Fitting a nanobody to tail completion protein gp17

A face made of beta strands and adjoining loops asks a binder to cover aromatic rings while also satisfying the polar and charged groups scattered among them. That was the problem posed by this site on tail completion protein gp17 from Bacillaceae. All structures and binding outcomes here were computed, and none was measured.

Target sequence: MNQLVLSILEPLGVPVAFQTYTGDKTTYITFFEYNQQGALSADDEEIKTVHSLQVDVWSQGNYVQLVKDVKNAMKQAGFIRAFETEFYEDDTDYYHKVIRFNYVSDTE

Starting nanobody (VHH): DVQLQASGGGSVQAGGSLRLSCVASQNISYINVLGWYRQVPGSQRERVALIINGKIHYAGSVEGRFTISRDNAKNSIYLQMNNLKPEDSAVYYCRALNSQEYWGQGTQVTVSS

A model of the two together, with the target as the first chain:
């Protein structure tokens, strides 16, 4: 999962980090799985896993196009957008876009 | 839903120290924003200290005196408050933000001169 998400988002030209970013850039992307549900069934030879992924886009500037590019890249990779919202942290002037996706894969 | 339980408040004389704790009902390693706010009756809540994706920010009035920290193994964040002043008297609330914003119930800090 992590390598897949990195391969989708790194081409967008900003830092992409798992969970946290402590570098010095003011526009970046973080991501994590927040609700990995195991496949149902012990009787089935093939088990599916539903991955619930959160992608967070952070910026002290305009990030409208970057957010669109994230949504498009994830959609083209087979992720289904489940939820989005936005916050502003005025102490640090960070805009924060939260986007949640679902993805179904074979269980490892 | 994240549930937050704040504790550690109390009464102390000016110059004293207190340590606030906030325990979360779930794993805080996946929470983007963790912090402490405070509120005096009749005023808006004000930000005291924040952790945003591993970066720490303090309000100017508390910098050098207060230290925020986190312990992911205990699902907790802390606020160490040193050299307390009467102006620090307030109800202190912990905050967690991910896909939604969650608040603790608050803990009273009273600093007497």
């Amino acid at each position: 999962m992590n390598q897949l998400v990195l391969s989708i988002l790194e081409p967008l030209g900003v830092p992409v980090a798992f969970q946290t970013y402590t570098g010095d850039k003011t526009t970046y992307i973080t991501f994590f799985e927040y609700n990995q549900q195991g496949a149902l069934s012990a009787d089935d030879e093939e088990i599916k896993t539903v991955h619930s992924l959160q992608v967070d886009v952070w910026s002290q500037g305009n990030y409208v196009q970057l957010v669109k590019d994230v949504k498009n890249a994830m959609k083209q990779a087979g992720f289904i957008r489940a939820f989005e919202t936005e916050f502003y942290e005025d102490d640090t002037d960070y805009y924060h876009k939260v986007i949640r996706f679902n993805y179904v894969s074979d269980t490892e | 839903d994240v549930q937050l339980q704040a504790s550690g408040g109390g009464s102390v004389q000016a110059g004293g120290s207190l340590r606030l704790s906030c325990v979360a009902s779930q794993n805080i390693s996946y929470i983007n924003v963790l912090g402490w706010y405070r509120q005096v009756p009749g005023s808006q809540r004000e930000r005291v200290a924040l952790i945003i994706n591993g970066k720490i920010h303090y309000a100017g009035s508390v910098e050098g005196r207060f230290t925020i920290s986190r312990d992911n193994a205990k699902n907790s964040i802390y606020l160490q408050m040193n050299n307390l002043k009467p102006e620090d008297s307030a109800v202190y609330y912990c905050r967690a933000l991910n896909s939604q914003e969650y608040w603790g119930q608050g803990t009273q800090v009273t600093v007497s001169s």

Residues were numbered sequentially along each chain. The starting design had no reliable pose on the target. Each round made one or more swaps in the incumbent, the best design so far.

The first round tried G54A in CDR2, and the variant was predicted to bind far better. A defined complex appeared, with the binder's Ala54 against Thr22 in a target loop. Alanine adds a methyl group and restricts the backbone more than glycine does, and either effect may have helped. This became the incumbent.

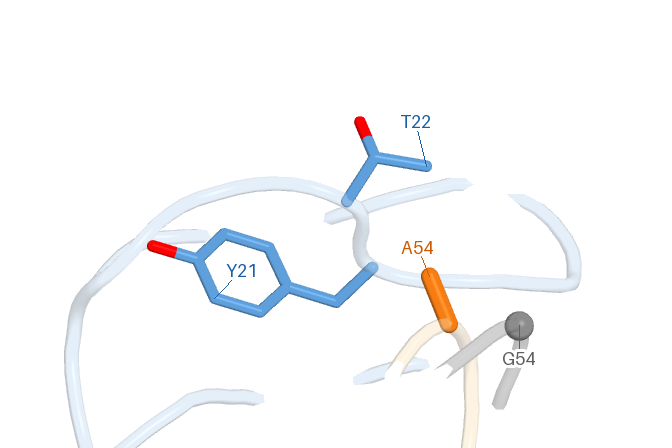
G54A beside target Tyr21 and Thr22, with the old side chain gray, the new one orange and target residues blue. Here and below, any dashes link polar atoms that lie close in one sampled model; the text goes by what most predictions agree on, which may be fewer bonds.

The Y30P variant, set against the incumbent, was a far weaker binder in the model. Tyr30 in CDR1 had rested on target Gln19 and Phe32, and with proline no credible complex formed. Losing the ring or constraining the loop may have been too costly in this background. Tyr30 stayed.

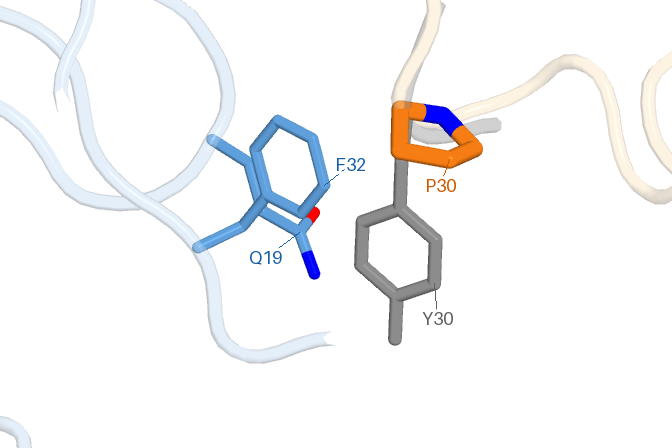
Y30P overlaid on the earlier pose, near target Gln19 and Phe32.

Once A54R/L97K/N98R was in the sequence, expected affinity was far lower, and the pose became uncertain. Besides the Ala54 contact, the swaps disturbed two in CDR3: Leu97 against target Phe87, and a hydrogen bond from Asn98 to target Gln54. With three long cations added together, none could be singled out, and all were dropped.

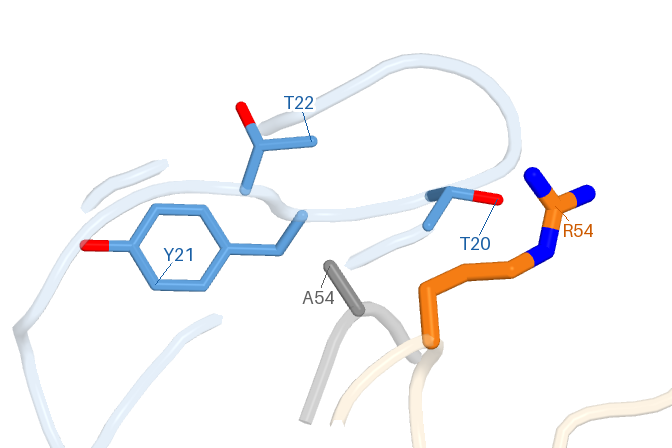
A54R overlaid on the earlier pose, near target Thr20, Tyr21 and Thr22.

The Y30F/L50E/N98S variant was predicted to bind far worse and was discarded, having no dependable pose. It removed the binder's Tyr30 hydroxyl and the Asn98 amide that had bonded to target Gln54. It also put an acid at CDR2 position 50, where leucine had grazed target Glu89 and Thr92. Repulsion from Glu89 was plausible but was not tested alone.

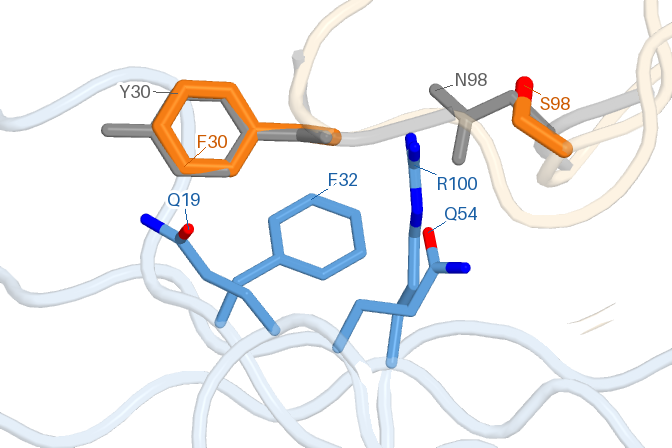
N98S and Y30F overlaid on the earlier pose, with target Gln19, Phe32, Gln54 and Arg100.

Against the incumbent, I52S gave a far weaker predicted binder. Ile52 in CDR2 had nestled among target Trp58, Glu89, Thr92 and Tyr94. Small, polar serine probably could not cover that partly aromatic patch, and the complex was no longer well defined. Isoleucine stayed.

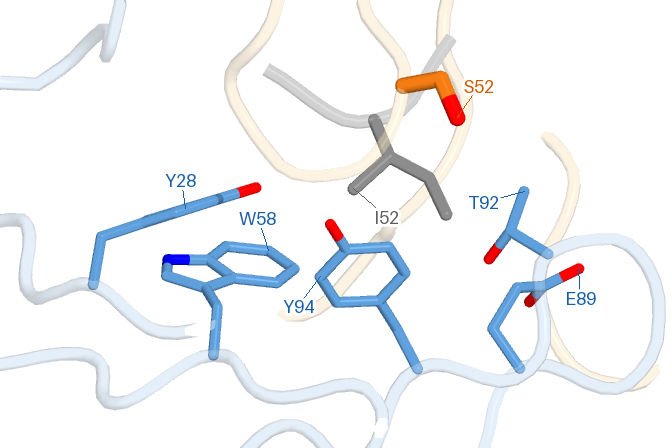
I52S among target Tyr28, Trp58, Glu89, Thr92 and Tyr94.

With S99V in the sequence, computed affinity fell sharply. Ser99 in CDR3 had only skimmed target Gln54, Phe83, Thr85, Phe87, Val98 and Arg100, so its contacts did not explain why valine left no reliable pose. The swap was rejected.

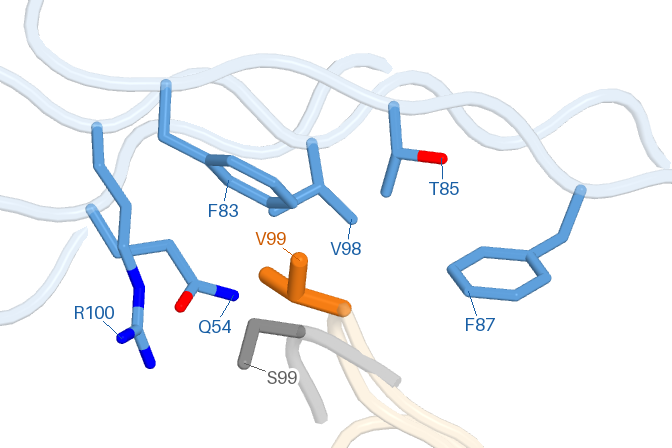
S99V overlaid on the earlier pose, near target Phe83, Phe87 and Arg100.

The N53R/A54S/N98D variant was modelled as binding far worse, without a settled pose, and was dropped. Asn53 in CDR2 had lain against target Thr20, Tyr28 and Trp58, hydrogen bonding to Tyr28 and the Tyr21 backbone. Arginine seemed too long to reproduce that fit, although the changes to the binder's contacts with target Thr22 and Gln54 could also have mattered.

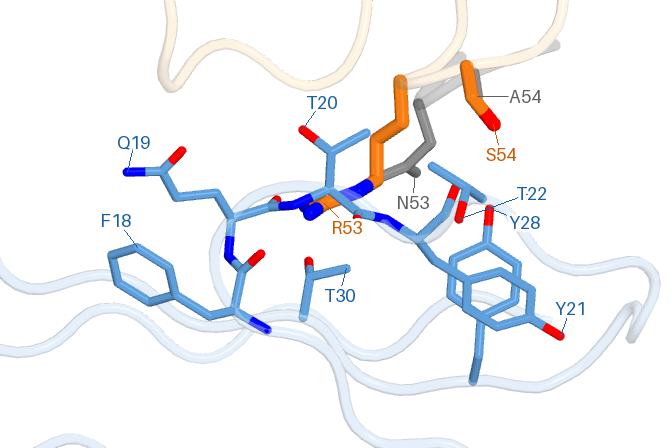
N53R and A54S overlaid on the earlier pose, near target Thr20, Tyr21, Thr22 and Tyr28.

The Y30R/A54M/L97Y variant was a far weaker predicted binder than the incumbent. It replaced the side chains lying on target Gln19 and Phe32, on Thr22 and on Phe87, and no credible complex remained. Added bulk at binder positions 54 and 97 was one possible cause among several. None of the swaps was kept.

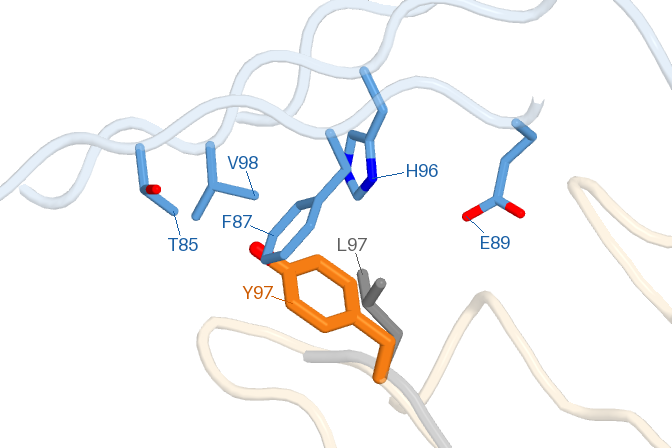
L97Y overlaid on the earlier pose, near target Phe87, Glu89 and His96.

Once L50T was introduced, expected affinity was far lower and the pose was lost. The binder's Leu50 had made only glancing contact with target Glu89 and Thr92, too little to explain this. It may instead have supported neighboring binder side chains. Leucine stayed.

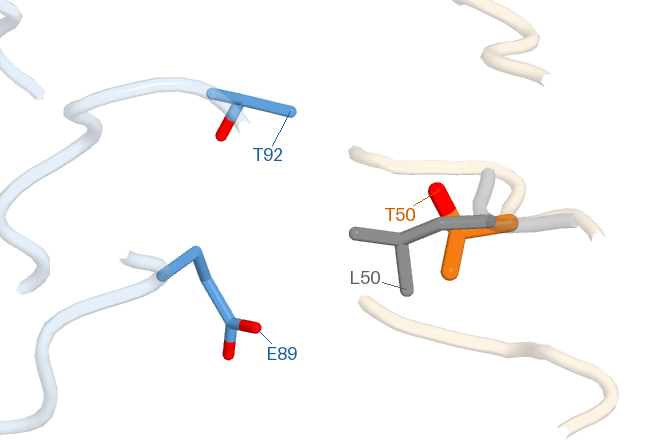
L50T overlaid on the earlier pose, beside target Glu89 and Thr92.

The H57F variant was predicted to bind better. His57 in CDR2 had touched target Thr92, whereas phenylalanine reached Tyr94 as well, suggesting that a less polar ring suited this spot. The binder's Leu50 also settled onto target Glu89 and its Asn53 onto target Tyr21, while framework Arg47 stopped packing against target Asp91. This became the incumbent.

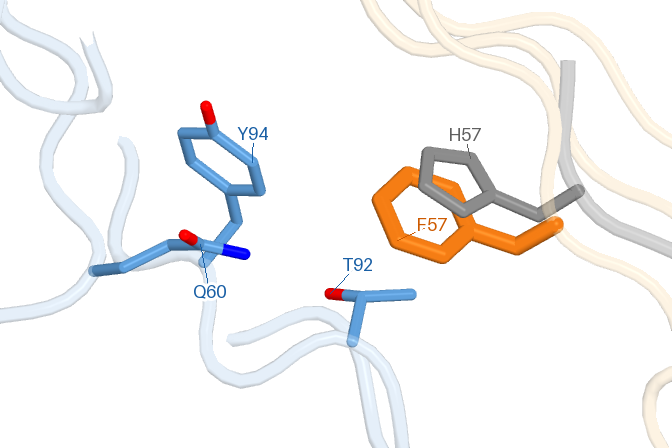
H57F beside target Gln60, Thr92 and Tyr94.

Set against that design, Y30P/L97R/S99V was a stronger binder in the model, and all three swaps were carried forward. Binder Arg97 kept leucine's contact with target Phe87 and added a salt bridge to Glu89 and a hydrogen bond to His96. Binder Pro30 held target Phe32 but not Gln19. Binder Val99 lay on target Phe83 and Arg100, replacing a hydrogen bond that Ser99 had by then formed to Arg100. Elsewhere, binder Ala54 gained a backbone hydrogen bond to target Tyr21, Arg47 returned to target Asp91, and Ile52 left target Glu89.

Y30P and S99V had each fared badly alone, so their effects evidently depended on context, perhaps on Arg97 or Phe57. Arginine was the most plausible source of the gain, but this round did not isolate it.

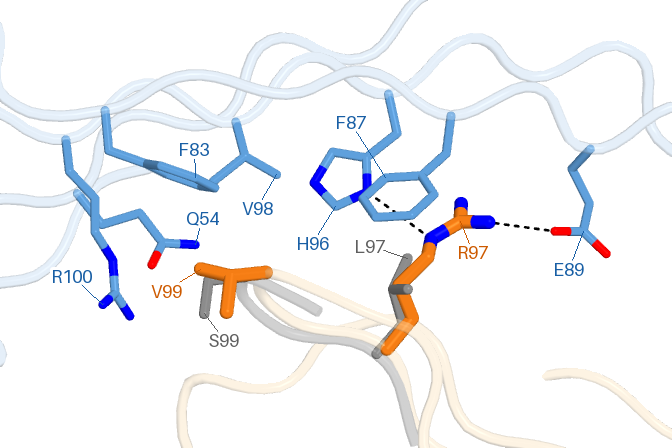
S99V and L97R with target Phe83, Phe87, Glu89, His96 and Arg100.

With S29K/P30Y/R97Y in place, computed affinity was far lower, and the swaps were rejected. In CDR1, Lys29 was as marginal as serine had been, and Tyr30 regained target Gln19. Binder Tyr97 covered target Phe87 and His96 but lacked arginine's salt bridge and hydrogen bond. Binder Asn32 and Asn53 also lost packing on target Thr20, and Asn53 on Tyr21. New contacts from binder Ile52 to target Glu89 and binder Arg95 to target Phe87 apparently did not compensate.

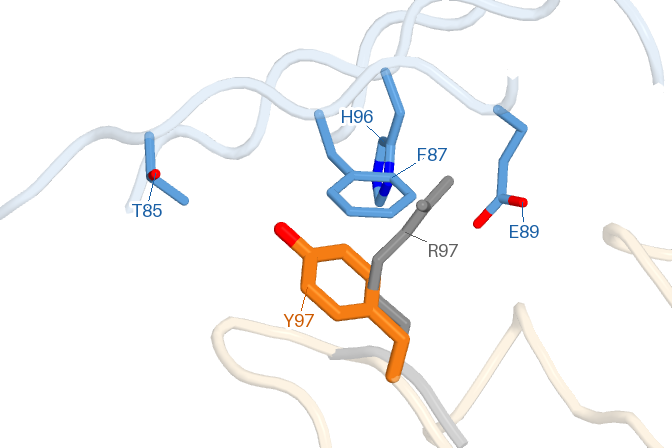
R97Y beside target Thr85, Phe87, Glu89 and His96.

The K55H/F57M/N98T variant was predicted to bind worse and was set aside. In CDR2, His55 lost lysine's hydrogen bond to target Tyr94, and Met57 retained only Thr92. Binder Thr98 gave up the bond to target Gln54, although binder Glu101 gained contact with target Phe87. The looser hold on Tyr94 and the lost Gln54 bond could each have contributed.

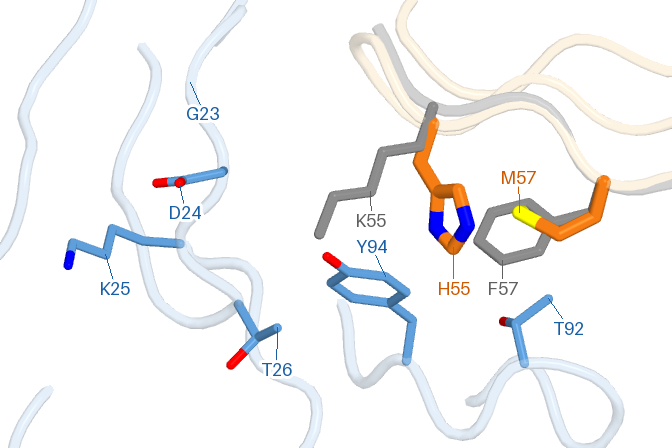
K55H and F57M near target Thr92, Tyr94 and the loop from Gly23 to Thr26.

The V99A variant was about equivalent to the incumbent in predicted binding. Alanine merely brushed target Phe83, Arg100 and their neighbors, so valine's closer packing seemed to add little. The incumbent kept Val99.

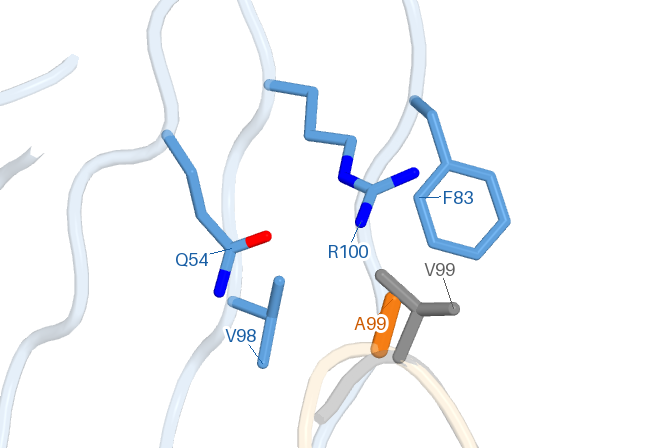
V99A near target Gln54, Phe83, Val98 and Arg100.

Once R97M was in the sequence, expected affinity was far lower, with no reliable pose. Methionine is long enough to lie on target Phe87 but cannot replace arginine's salt bridge to Glu89 or its hydrogen bond to His96. This single swap suggested that the design relied on the charged tip, even though leucine had sufficed for a pose in earlier backgrounds. Arg97 stayed.

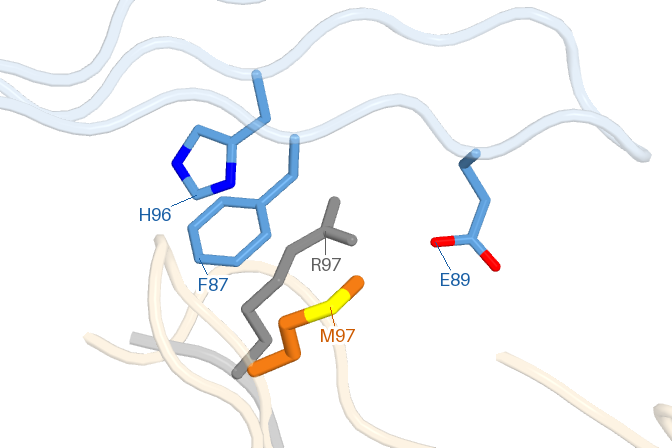
R97M overlaid on the earlier pose, beside target Phe87, Glu89 and His96.

The V33Y/A54Q/R97I variant was modelled as binding far worse and was dropped. In CDR1, Tyr33 traded valine's contact with target Trp58 for packing and a hydrogen bond on Glu89. Binder Gln54 still touched target Thr22 and bonded to the backbone of Thr22 and Gly23, but the backbone bond to Tyr21 disappeared. Binder Ile97 retained only target Phe87. The new hydrogen bonds apparently did not offset the losses.

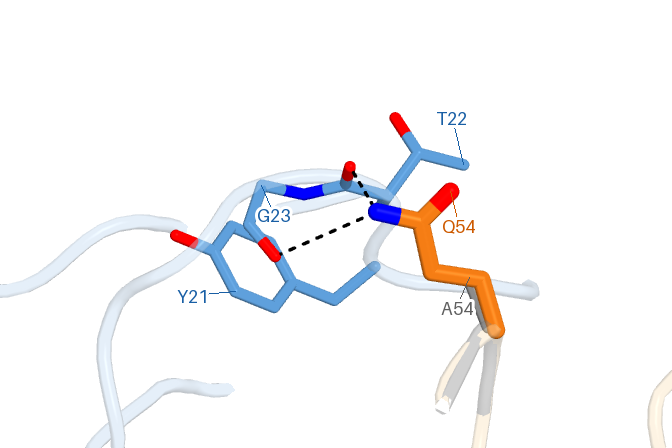
A54Q beside target Tyr21, Thr22 and Gly23.

The best design overall carried Y30P/G54A/H57F/L97R/S99V. It had a confidently modelled interface and was predicted to bind far better than the start.

Final nanobody: DVQLQASGGGSVQAGGSLRLSCVASQNISPINVLGWYRQVPGSQRERVALIINAKIFYAGSVEGRFTISRDNAKNSIYLQMNNLKPEDSAVYYCRARNVQEYWGQGTQVTVSS

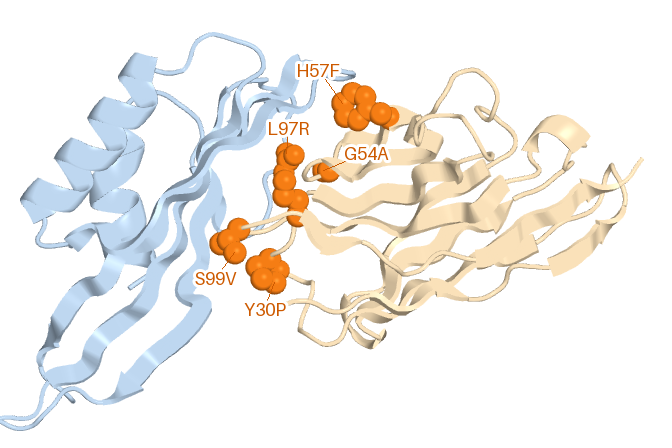
The whole final complex, with the target pale blue, the binder pale orange and side chains differing from the start as orange spheres.

The predictions favored a binder that met three neighboring regions of this target. The loop from Gln19 to Thr22 took compact partners: alanine at binder position 54 and hydrogen-bonding asparagines at 32 and 53. The patch around target Trp58, Thr92 and Tyr94 took hydrophobic side chains, namely binder Val33, Ile52 and Phe57, with Lys55 bonding to Tyr94. The acidic edge took cations and hydrogen bond donors: binder Arg95, Arg97 and Tyr37 for target Glu89, and Arg47 for target Asp91. Arg97 also covered target Phe87 and bonded to His96, while binder Asn98 engaged target Gln54. Several of these roles rested on modelled contacts alone.

Single swaps argued against glycine at binder position 54, small polar residues at 50 and 52, and removing the charge of Arg97. Larger residues at 54 and replacements for Asn98 fared poorly, though only in combinations. Position 99 ultimately accepted valine or alanine, but the predictions favored Pro30 and Val99 only in the company of Phe57 and Arg97.